# Editing a nanobody against a DUF1566 protein

A helix-borne phenylalanine marks this site on a DUF1566 domain-containing protein from Pseudomonadota, beside strands and loops that offer hydrophobic side chains and hydrogen-bonding groups.

Target sequence: MKKSIYGLLITTLLLSNSVVAECRYQHSEQASEKRFTINEGQIFDAKTNLTWQRCSLGTHWSSAESCTGKVEYLSLREAKERAALFSDGWRLPNIEELFSLLDMDCTKPSINTKYFPDLVESVEGSPYWSSTEVSDLPILFYFIDFWNGNADGHTEGFHLAVRLVKSS

Starting nanobody: QVQLVETGGGLVQPGGSLRLSCTASGFTYNQNLMTWYRQAPGKQRELVAVITYSGGFTNYTDSVRGRFTISRDNTKNMVYLQMNSLKPEDTAVYYCNVAFSKSWGQGTQVTVSS

Co-folded model of the target and the binder:
Amino acid sequence: MKKSIYGLLITTLLLSNSVVAECRYQHSEQASEKRFTINEGQIFDAKTNLTWQRCSLGTHWSSAESCTGKVEYLSLREAKERAALFSDGWRLPNIEELFSLLDMDCTKPSINTKYFPDLVESVEGSPYWSSTEVSDLPILFYFIDFWNGNADGHTEGFHLAVRLVKSS
Amino acid sequence: QVQLVETGGGLVQPGGSLRLSCTASGFTYNQNLMTWYRQAPGKQRELVAVITYSGGFTNYTDSVRGRFTISRDNTKNMVYLQMNSLKPEDTAVYYCNVAFSKSWGQGTQVTVSS
Repeated sequence: MKKSIYGLLITTLLLSNSVVAECRYQHSEQASEKRFTINEGQIFDAKTNLTWQRCSLGTHWSSAESCTGKVEYLSLREAKERAALFSDGWRLPNIEELFSLLDMDCTKPSINTKYFPDLVESVEGSPYWSSTEVSDLPILFYFIDFWNGNADGHTEGFHLAVRLVKSS
Repeated sequence: QVQLVETGGGLVQPGGSLRLSCTASGFTYNQNLMTWYRQAPGKQRELVAVITYSGGFTNYTDSVRGRFTISRDNTKNMVYLQMNSLKPEDTAVYYCNVAFSKSWGQGTQVTVSS
């Protein structure tokens, strides 16, 4: 029996070099500094008036300017239950909110890692839950794969990462 | 910017078949969940079928289940809707869409009449 079930997920943090996104010269650094305001483990996004956790569920912001701990991969039901434990308006994002973080001027991952530095590479990319059902087919929910920069759907029992958001 | 082109519509007798094709282009949307919708005159646009990028999941609205088949060819960036056993109530303009995009193509007219 692998005693490292807990240690494997922690070792995934150590094993993987999170792929460093290159958000290159097509993207103004001054525009990003106007859009995003860093407040420790939170990011205010002036484009959407949303505040984001910088760290995915399972991890927390440290004074070393990184997310420490083990990213949790949760079913949608588990993700909703976990979000409900937070006070102060934290919740799962809907698909439009989550999509607003995609930055197609960045390559693998397709997100500005200066502001969201916690991406974990996996075999399936970096998929994150949204709360949004796909049209009138309630067995599928949208997710964003921040590694490949796309929006797709999965059944709610699949285990994905979670980034919480709140309205400002 | 998403660009959607639907083709393959036409006039067909009840019981007939048509195959619709959709091309979606745009940097963000070429590797995404794809859907078919339809809109009859004076009615709201309604979902017809959905396919995930991997092709591992498909689903259909009840009125077309068993008669229509959605498929995709990711090497050609094409999505298809095979429509069999067509009925007059299938008459509509058919649209494809990518993920949750609010941009629509011109659609393709399907008319089923005797």

All structures and outcomes here are computed predictions, untested by experiment. Residues are numbered sequentially along each chain, without an antibody numbering scheme. Each trial edits the template, meaning the best binder so far.

## Trial 1: Leu33 to Tyr

What does tyrosine do at this CDR1 position?

Prediction: It is expected to reduce affinity sharply. Leu33 rests against target Val134, Tyr142 and Asp152, and its backbone hydrogen-bonds to that of target Ala151. Tyrosine yields no reliable bound structure, perhaps because its rigid, polar-tipped ring fits poorly beside that pairing. Leu33 stays.

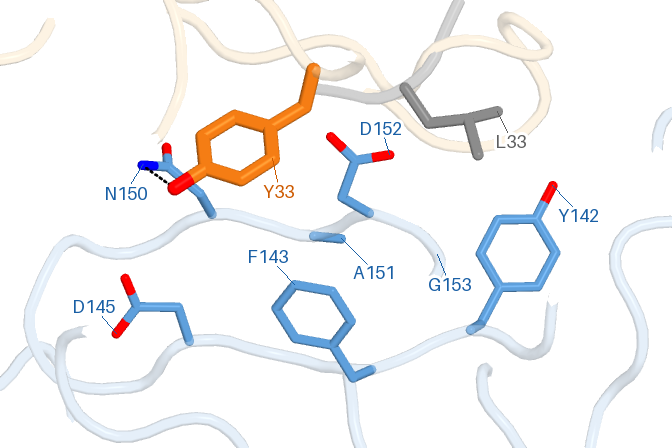
Leu33 to Tyr, with the old side chain gray, the new one orange, and target residues including Tyr142, Ala151 and Asp152 blue. The close-ups each come from a single predicted structure, whose polar contacts are dashed; the discussion ignores those that don't recur across predictions.

## Trial 2: Gln31 to Arg

How does arginine compare with glutamine in CDR1?

Prediction: Arginine is expected to enhance affinity. Gln31 makes a backbone hydrogen bond to target Asn150, whereas Arg31 lies against target Asn148 and Asn150. Its long, polar side chain may suit this amide-rich surface, though contacts also shift in CDR2. Arg31 joins the template.

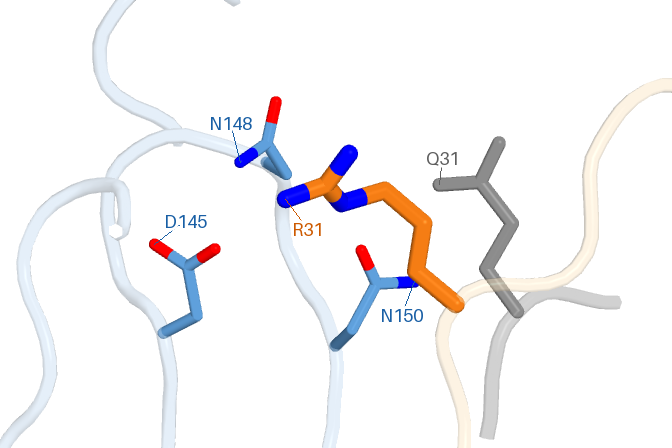
Gln31 to Arg, with target Asp145, Asn148 and Asn150.

## Trial 3: Ala99 to Thr

What follows when this CDR3 alanine becomes threonine?

Prediction: A large reduction in affinity is expected. Binder Ala99 hydrogen-bonds through its backbone to target Tyr142, while the threonine variant cannot be placed with confidence. A branched side chain may crowd this close approach. Ala99 stays.

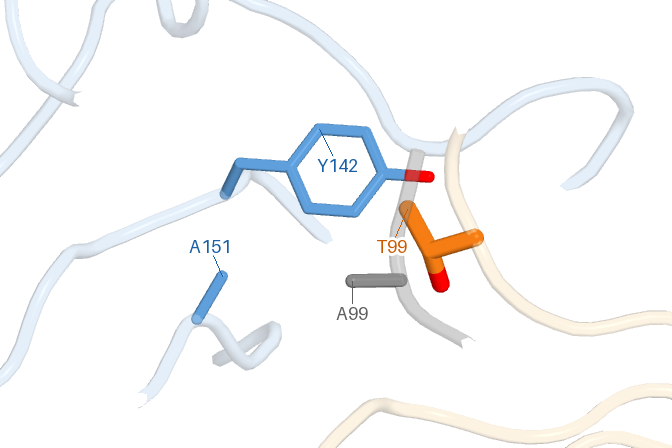
Ala99 to Thr, with target Tyr142 and Ala151.

## Trial 4: Thr28 to Asn and Gly55 to Asp

What comes of an amide in CDR1 and an acid in CDR2?

Prediction: Together they are expected to enhance affinity. Neither original residue has a steady contact in the template, and Asn28 and Asp55 only graze target Gly149 and His154, respectively. The benefit may be indirect: binder Ser54 gains a hydrogen bond to target Asp152, and binder Phe57 moves from target His154 to the hydrophobic Ile139 and Leu140. Both edits carry forward, their separate contributions unknown.

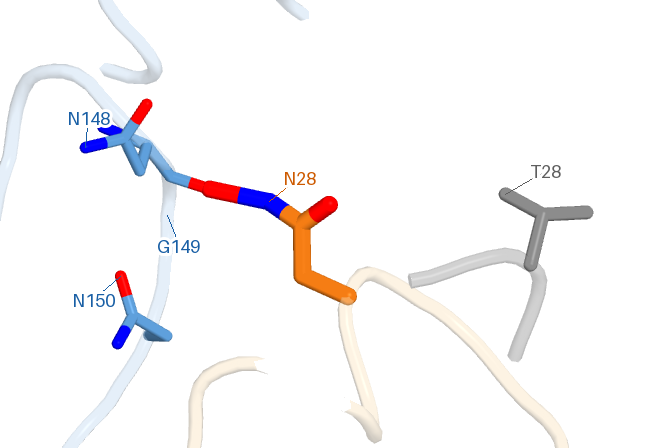
Thr28 to Asn, with the old binder overlaid on the new pose beside target Asn148, Gly149 and Asn150.

## Trial 5: Leu33 to Met and Phe57 to Trp

How do a longer chain and a broader ring fare?

Prediction: The pair is expected to reduce affinity. Both residues keep their predecessors' contacts, Met33 adding target Tyr142 and Trp57 adding target Leu137. However, binder Tyr37 loses its hydrogen bond to target Ser135, so the extra packing may come at the expense of overall fit. Neither edit is kept.

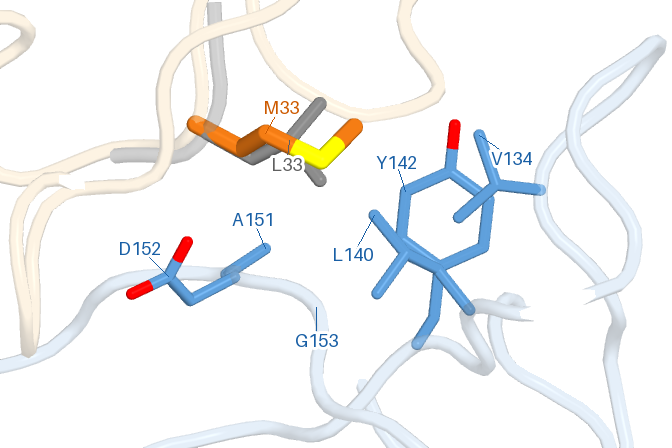
Leu33 to Met, with target Val134, Tyr142 and Asp152.

## Trial 6: Phe100 to Asn and Lys102 to Tyr

What happens with asparagine and tyrosine in CDR3?

Prediction: Affinity is expected to fall steeply. Phe100 nestles among target Ile95, Glu96, Phe99 and Tyr142, and binder Lys102 forms a salt bridge with that glutamate. The variant gives no dependable pose. Losing the hydrophobic ring, the positive charge or both could be responsible. The template stands.

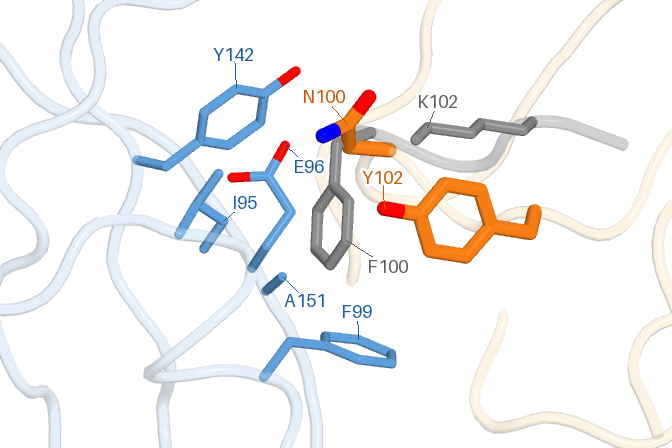
Phe100 to Asn and Lys102 to Tyr, with target Ile95, Glu96, Phe99 and Tyr142.

## Trial 7: Asn32 to Trp

What if tryptophan replaces this small CDR1 amide?

Prediction: It is expected to enhance affinity greatly. Asn32 touches target Asn150 and hydrogen-bonds to the Ala151 backbone. Trp32 spreads across target Phe99, Leu102, Met104, Asn150 and Ala151, and hydrogen-bonds to the Gly149 backbone. The indole probably suits this spot because it can cover hydrophobic surface while donating a hydrogen bond. Trp32 enters the template.

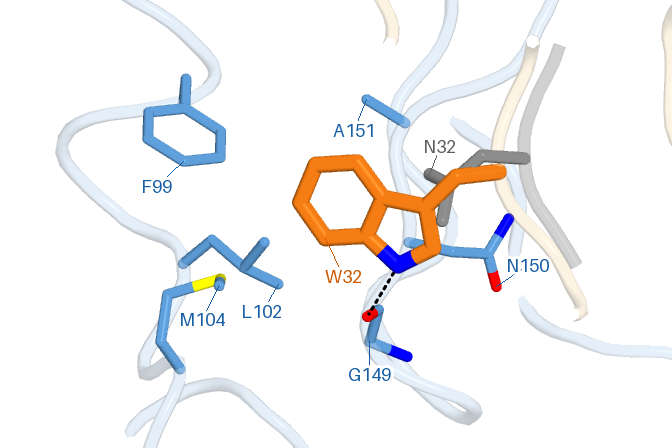
Asn32 to Trp, with target Phe99, Leu102, Met104 and Gly149.

## Trial 8: Tyr29 to Thr and Trp32 to Phe

How does CDR1 respond to these smaller residues?

Prediction: They are expected to reduce affinity substantially. Phe32 still meets target Met104, Asn150 and Ala151, but loses Phe99, Leu102 and the bond to Gly149. Thr29 gives up tyrosine's faint contact with target Met104. This trial alone cannot divide the cost, and both edits are dropped.

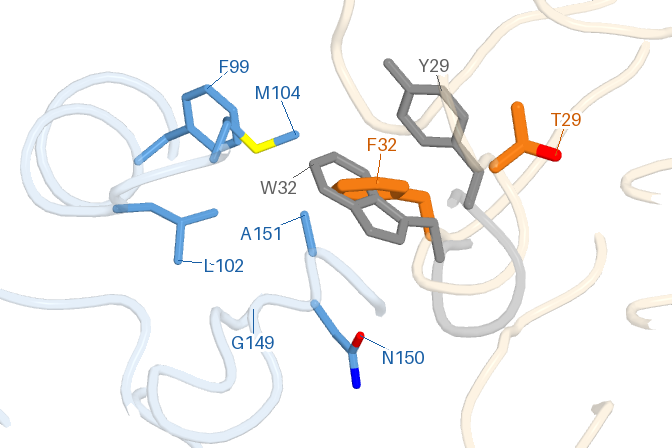
Tyr29 to Thr and Trp32 to Phe, with target Phe99, Leu102 and Met104.

## Trial 9: Tyr53 to Leu

What does exchanging this CDR2 ring for leucine do?

Prediction: Much weaker binding is expected. Either residue makes a backbone hydrogen bond to target Asp152, so direct contacts do not explain the result. Losses elsewhere, including binder Thr52 against target Leu140 and binder Ser54 against target Phe143, suggest a shifted loop. Tyr53 stays.

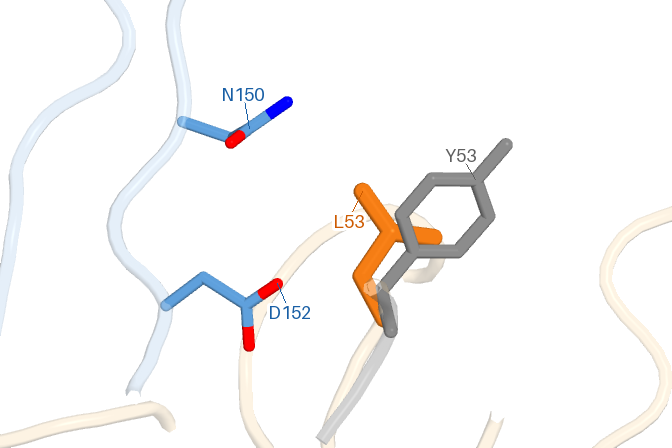
Tyr53 to Leu, with target Asn150 and Asp152.

## Trial 10: Thr52 to Arg

How does a long, charged side chain fare here in CDR2?

Prediction: It is expected to reduce affinity greatly. Thr52 sits against target Leu140 and Gly153. Arginine trades those contacts for a hydrogen bond to target His154, while binder Ser54 loses target Phe143 and Gly153. The space probably suits a compact residue. Thr52 stays.

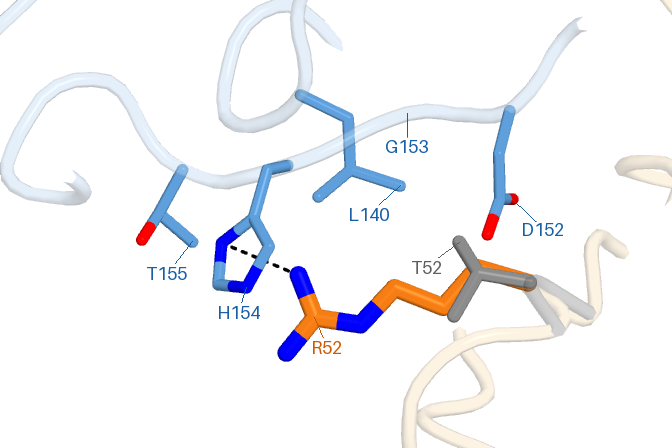
Thr52 to Arg, with target Leu140, Gly153 and His154.

## Trial 11: Tyr53 to Phe and Ser54 to Thr

What results from removing a hydroxyl and adding a methyl in CDR2?

Prediction: Affinity is expected to stay about level. Both positions keep their backbone bonds to target Asp152. Thr54 loses serine's contact with target Phe143 and bonds to Gly153 and His154, but adds a side-chain bond to Asp152 and leans on His154 and Phe158. These exchanges may cancel. The template is unchanged.

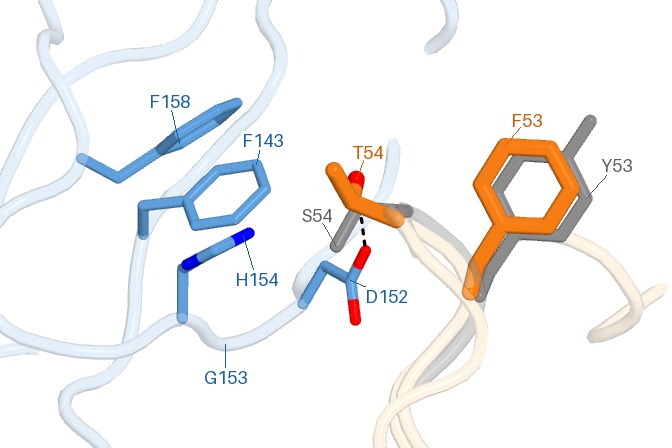
Tyr53 to Phe and Ser54 to Thr, with target Asp152, His154 and Phe158.

## Trial 12: Phe100 to Val

How does a smaller hydrophobic residue compare in CDR3?

Prediction: Valine is expected to reduce affinity. It retains target Ile95, Phe99 and Tyr142 but no longer reaches Glu96, suggesting that the ring fills the space against the helix more fully. Phe100 stays.

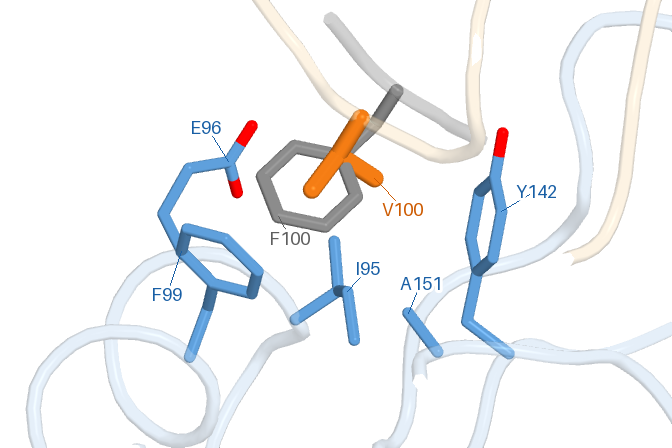
Phe100 to Val, with target Ile95, Glu96, Phe99 and Tyr142.

## Trial 13: Trp32 to Phe

What does phenylalanine do here on its own?

Prediction: Reduced affinity is expected. Phe32 keeps most of tryptophan's partners but misses target Leu102, and its ring cannot donate a hydrogen bond to target Gly149. The loss is milder than in trial 8, suggesting that Thr29 adds a cost there. Trp32 remains.

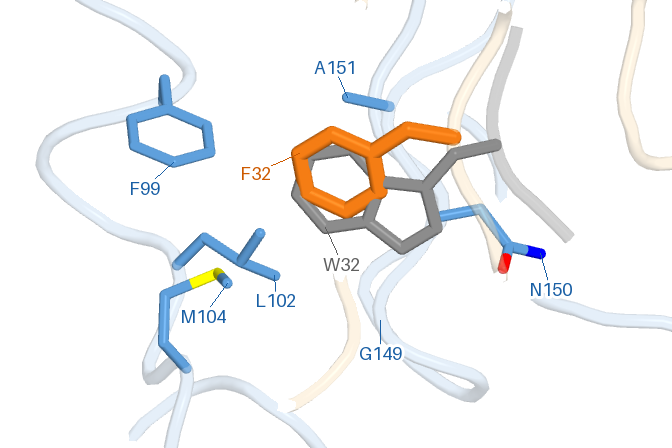
Trp32 to Phe, with target Phe99, Leu102 and Gly149.

## Trial 14: Leu33 to Phe and Ala99 to Ile

What follows from more hydrophobic bulk in CDR1 and CDR3?

Prediction: These edits are expected to reduce affinity sharply. Phe33 adds target Leu140 and Gly153 to leucine's contacts, but Ile99 touches target Tyr142 without alanine's backbone bond. Binder Val50 and Thr52 lose target Leu140, and binder Tyr37 loses target Ser135. Crowding by either edit is plausible, and neither is kept.

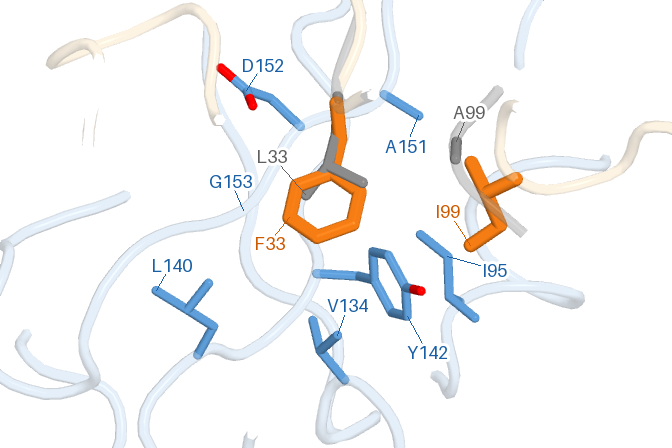
Leu33 to Phe and Ala99 to Ile, with target Leu140, Tyr142 and Gly153.

## Trial 15: Trp32 to Ile

How does a branched aliphatic chain compare with the indole?

Prediction: A large drop in affinity is expected. Of tryptophan's target partners, isoleucine retains only Ala151. It appears too short to reach target Phe99, Leu102 and Met104, and it offers no side-chain hydrogen bond. Trp32 stays.

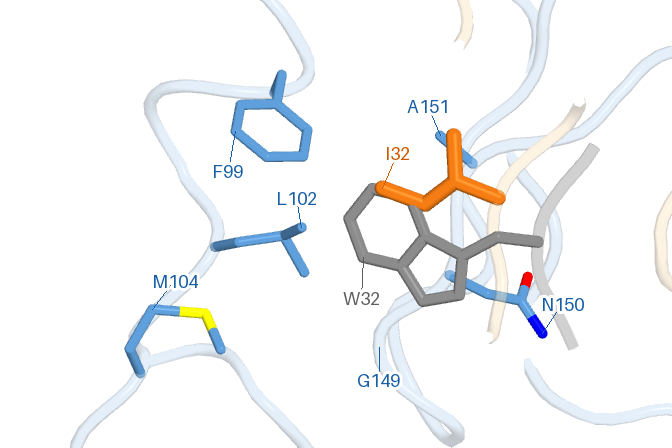
Trp32 to Ile, with target Phe99, Leu102, Met104 and Ala151.

## Trial 16: Ser54 to Thr and Phe57 to Tyr

What do an added methyl and hydroxyl do in CDR2?

Prediction: Little change in affinity is expected. Thr54 again gives up target Phe143 and the bonds to Gly153 and His154 while adding one to Asp152. Tyr57 keeps target Leu140 and swaps Ile139 for the more polar Thr155. Binder Asp55 gains a bond to target His154, which may help offset the losses. Neither edit is adopted.

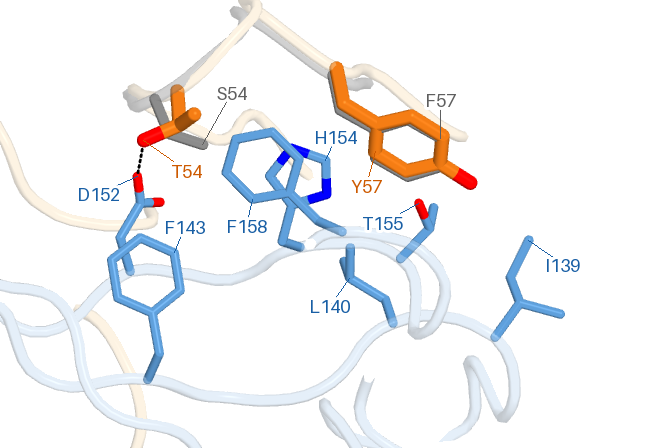
Ser54 to Thr and Phe57 to Tyr, with target Leu140, Asp152, His154 and Thr155.

## The resulting design

The best design comes from trial 7 and combines Thr28 to Asn, Gln31 to Arg, Asn32 to Trp and Gly55 to Asp. Its interface is confidently modelled, and its predicted affinity is far above that of the start.

Final sequence: QVQLVETGGGLVQPGGSLRLSCTASGFNYNRWLMTWYRQAPGKQRELVAVITYSDGFTNYTDSVRGRFTISRDNTKNMVYLQMNSLKPEDTAVYYCNVAFSKSWGQGTQVTVSS

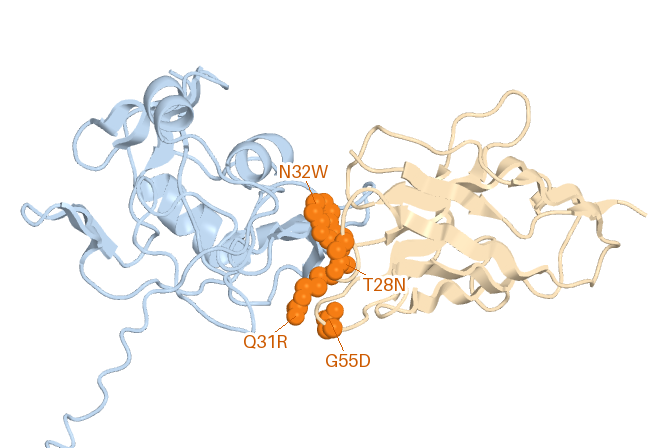
The final complex, with the target pale blue, the binder pale orange and the changed side chains as orange spheres.

## What this target wants from a binder

In CDR1, the predictions favor tryptophan at position 32, spanning target Phe99, Leu102 and Met104 while bonding to the Gly149 backbone, flanked by arginine at 31 and leucine at 33. In CDR3, they favor a small residue at 99 and an aromatic ring at 100 against the target helix. Binder Lys102 pairs with target Glu96, though its contribution is never isolated.

In CDR2, they favor a compact residue at 52 and an aromatic one at 53, with conservative changes at 54 and 57 tolerated in the pairs tried. They argue against extra bulk at binder positions 33, 52 and 99, and against smaller side chains at 32 and 100.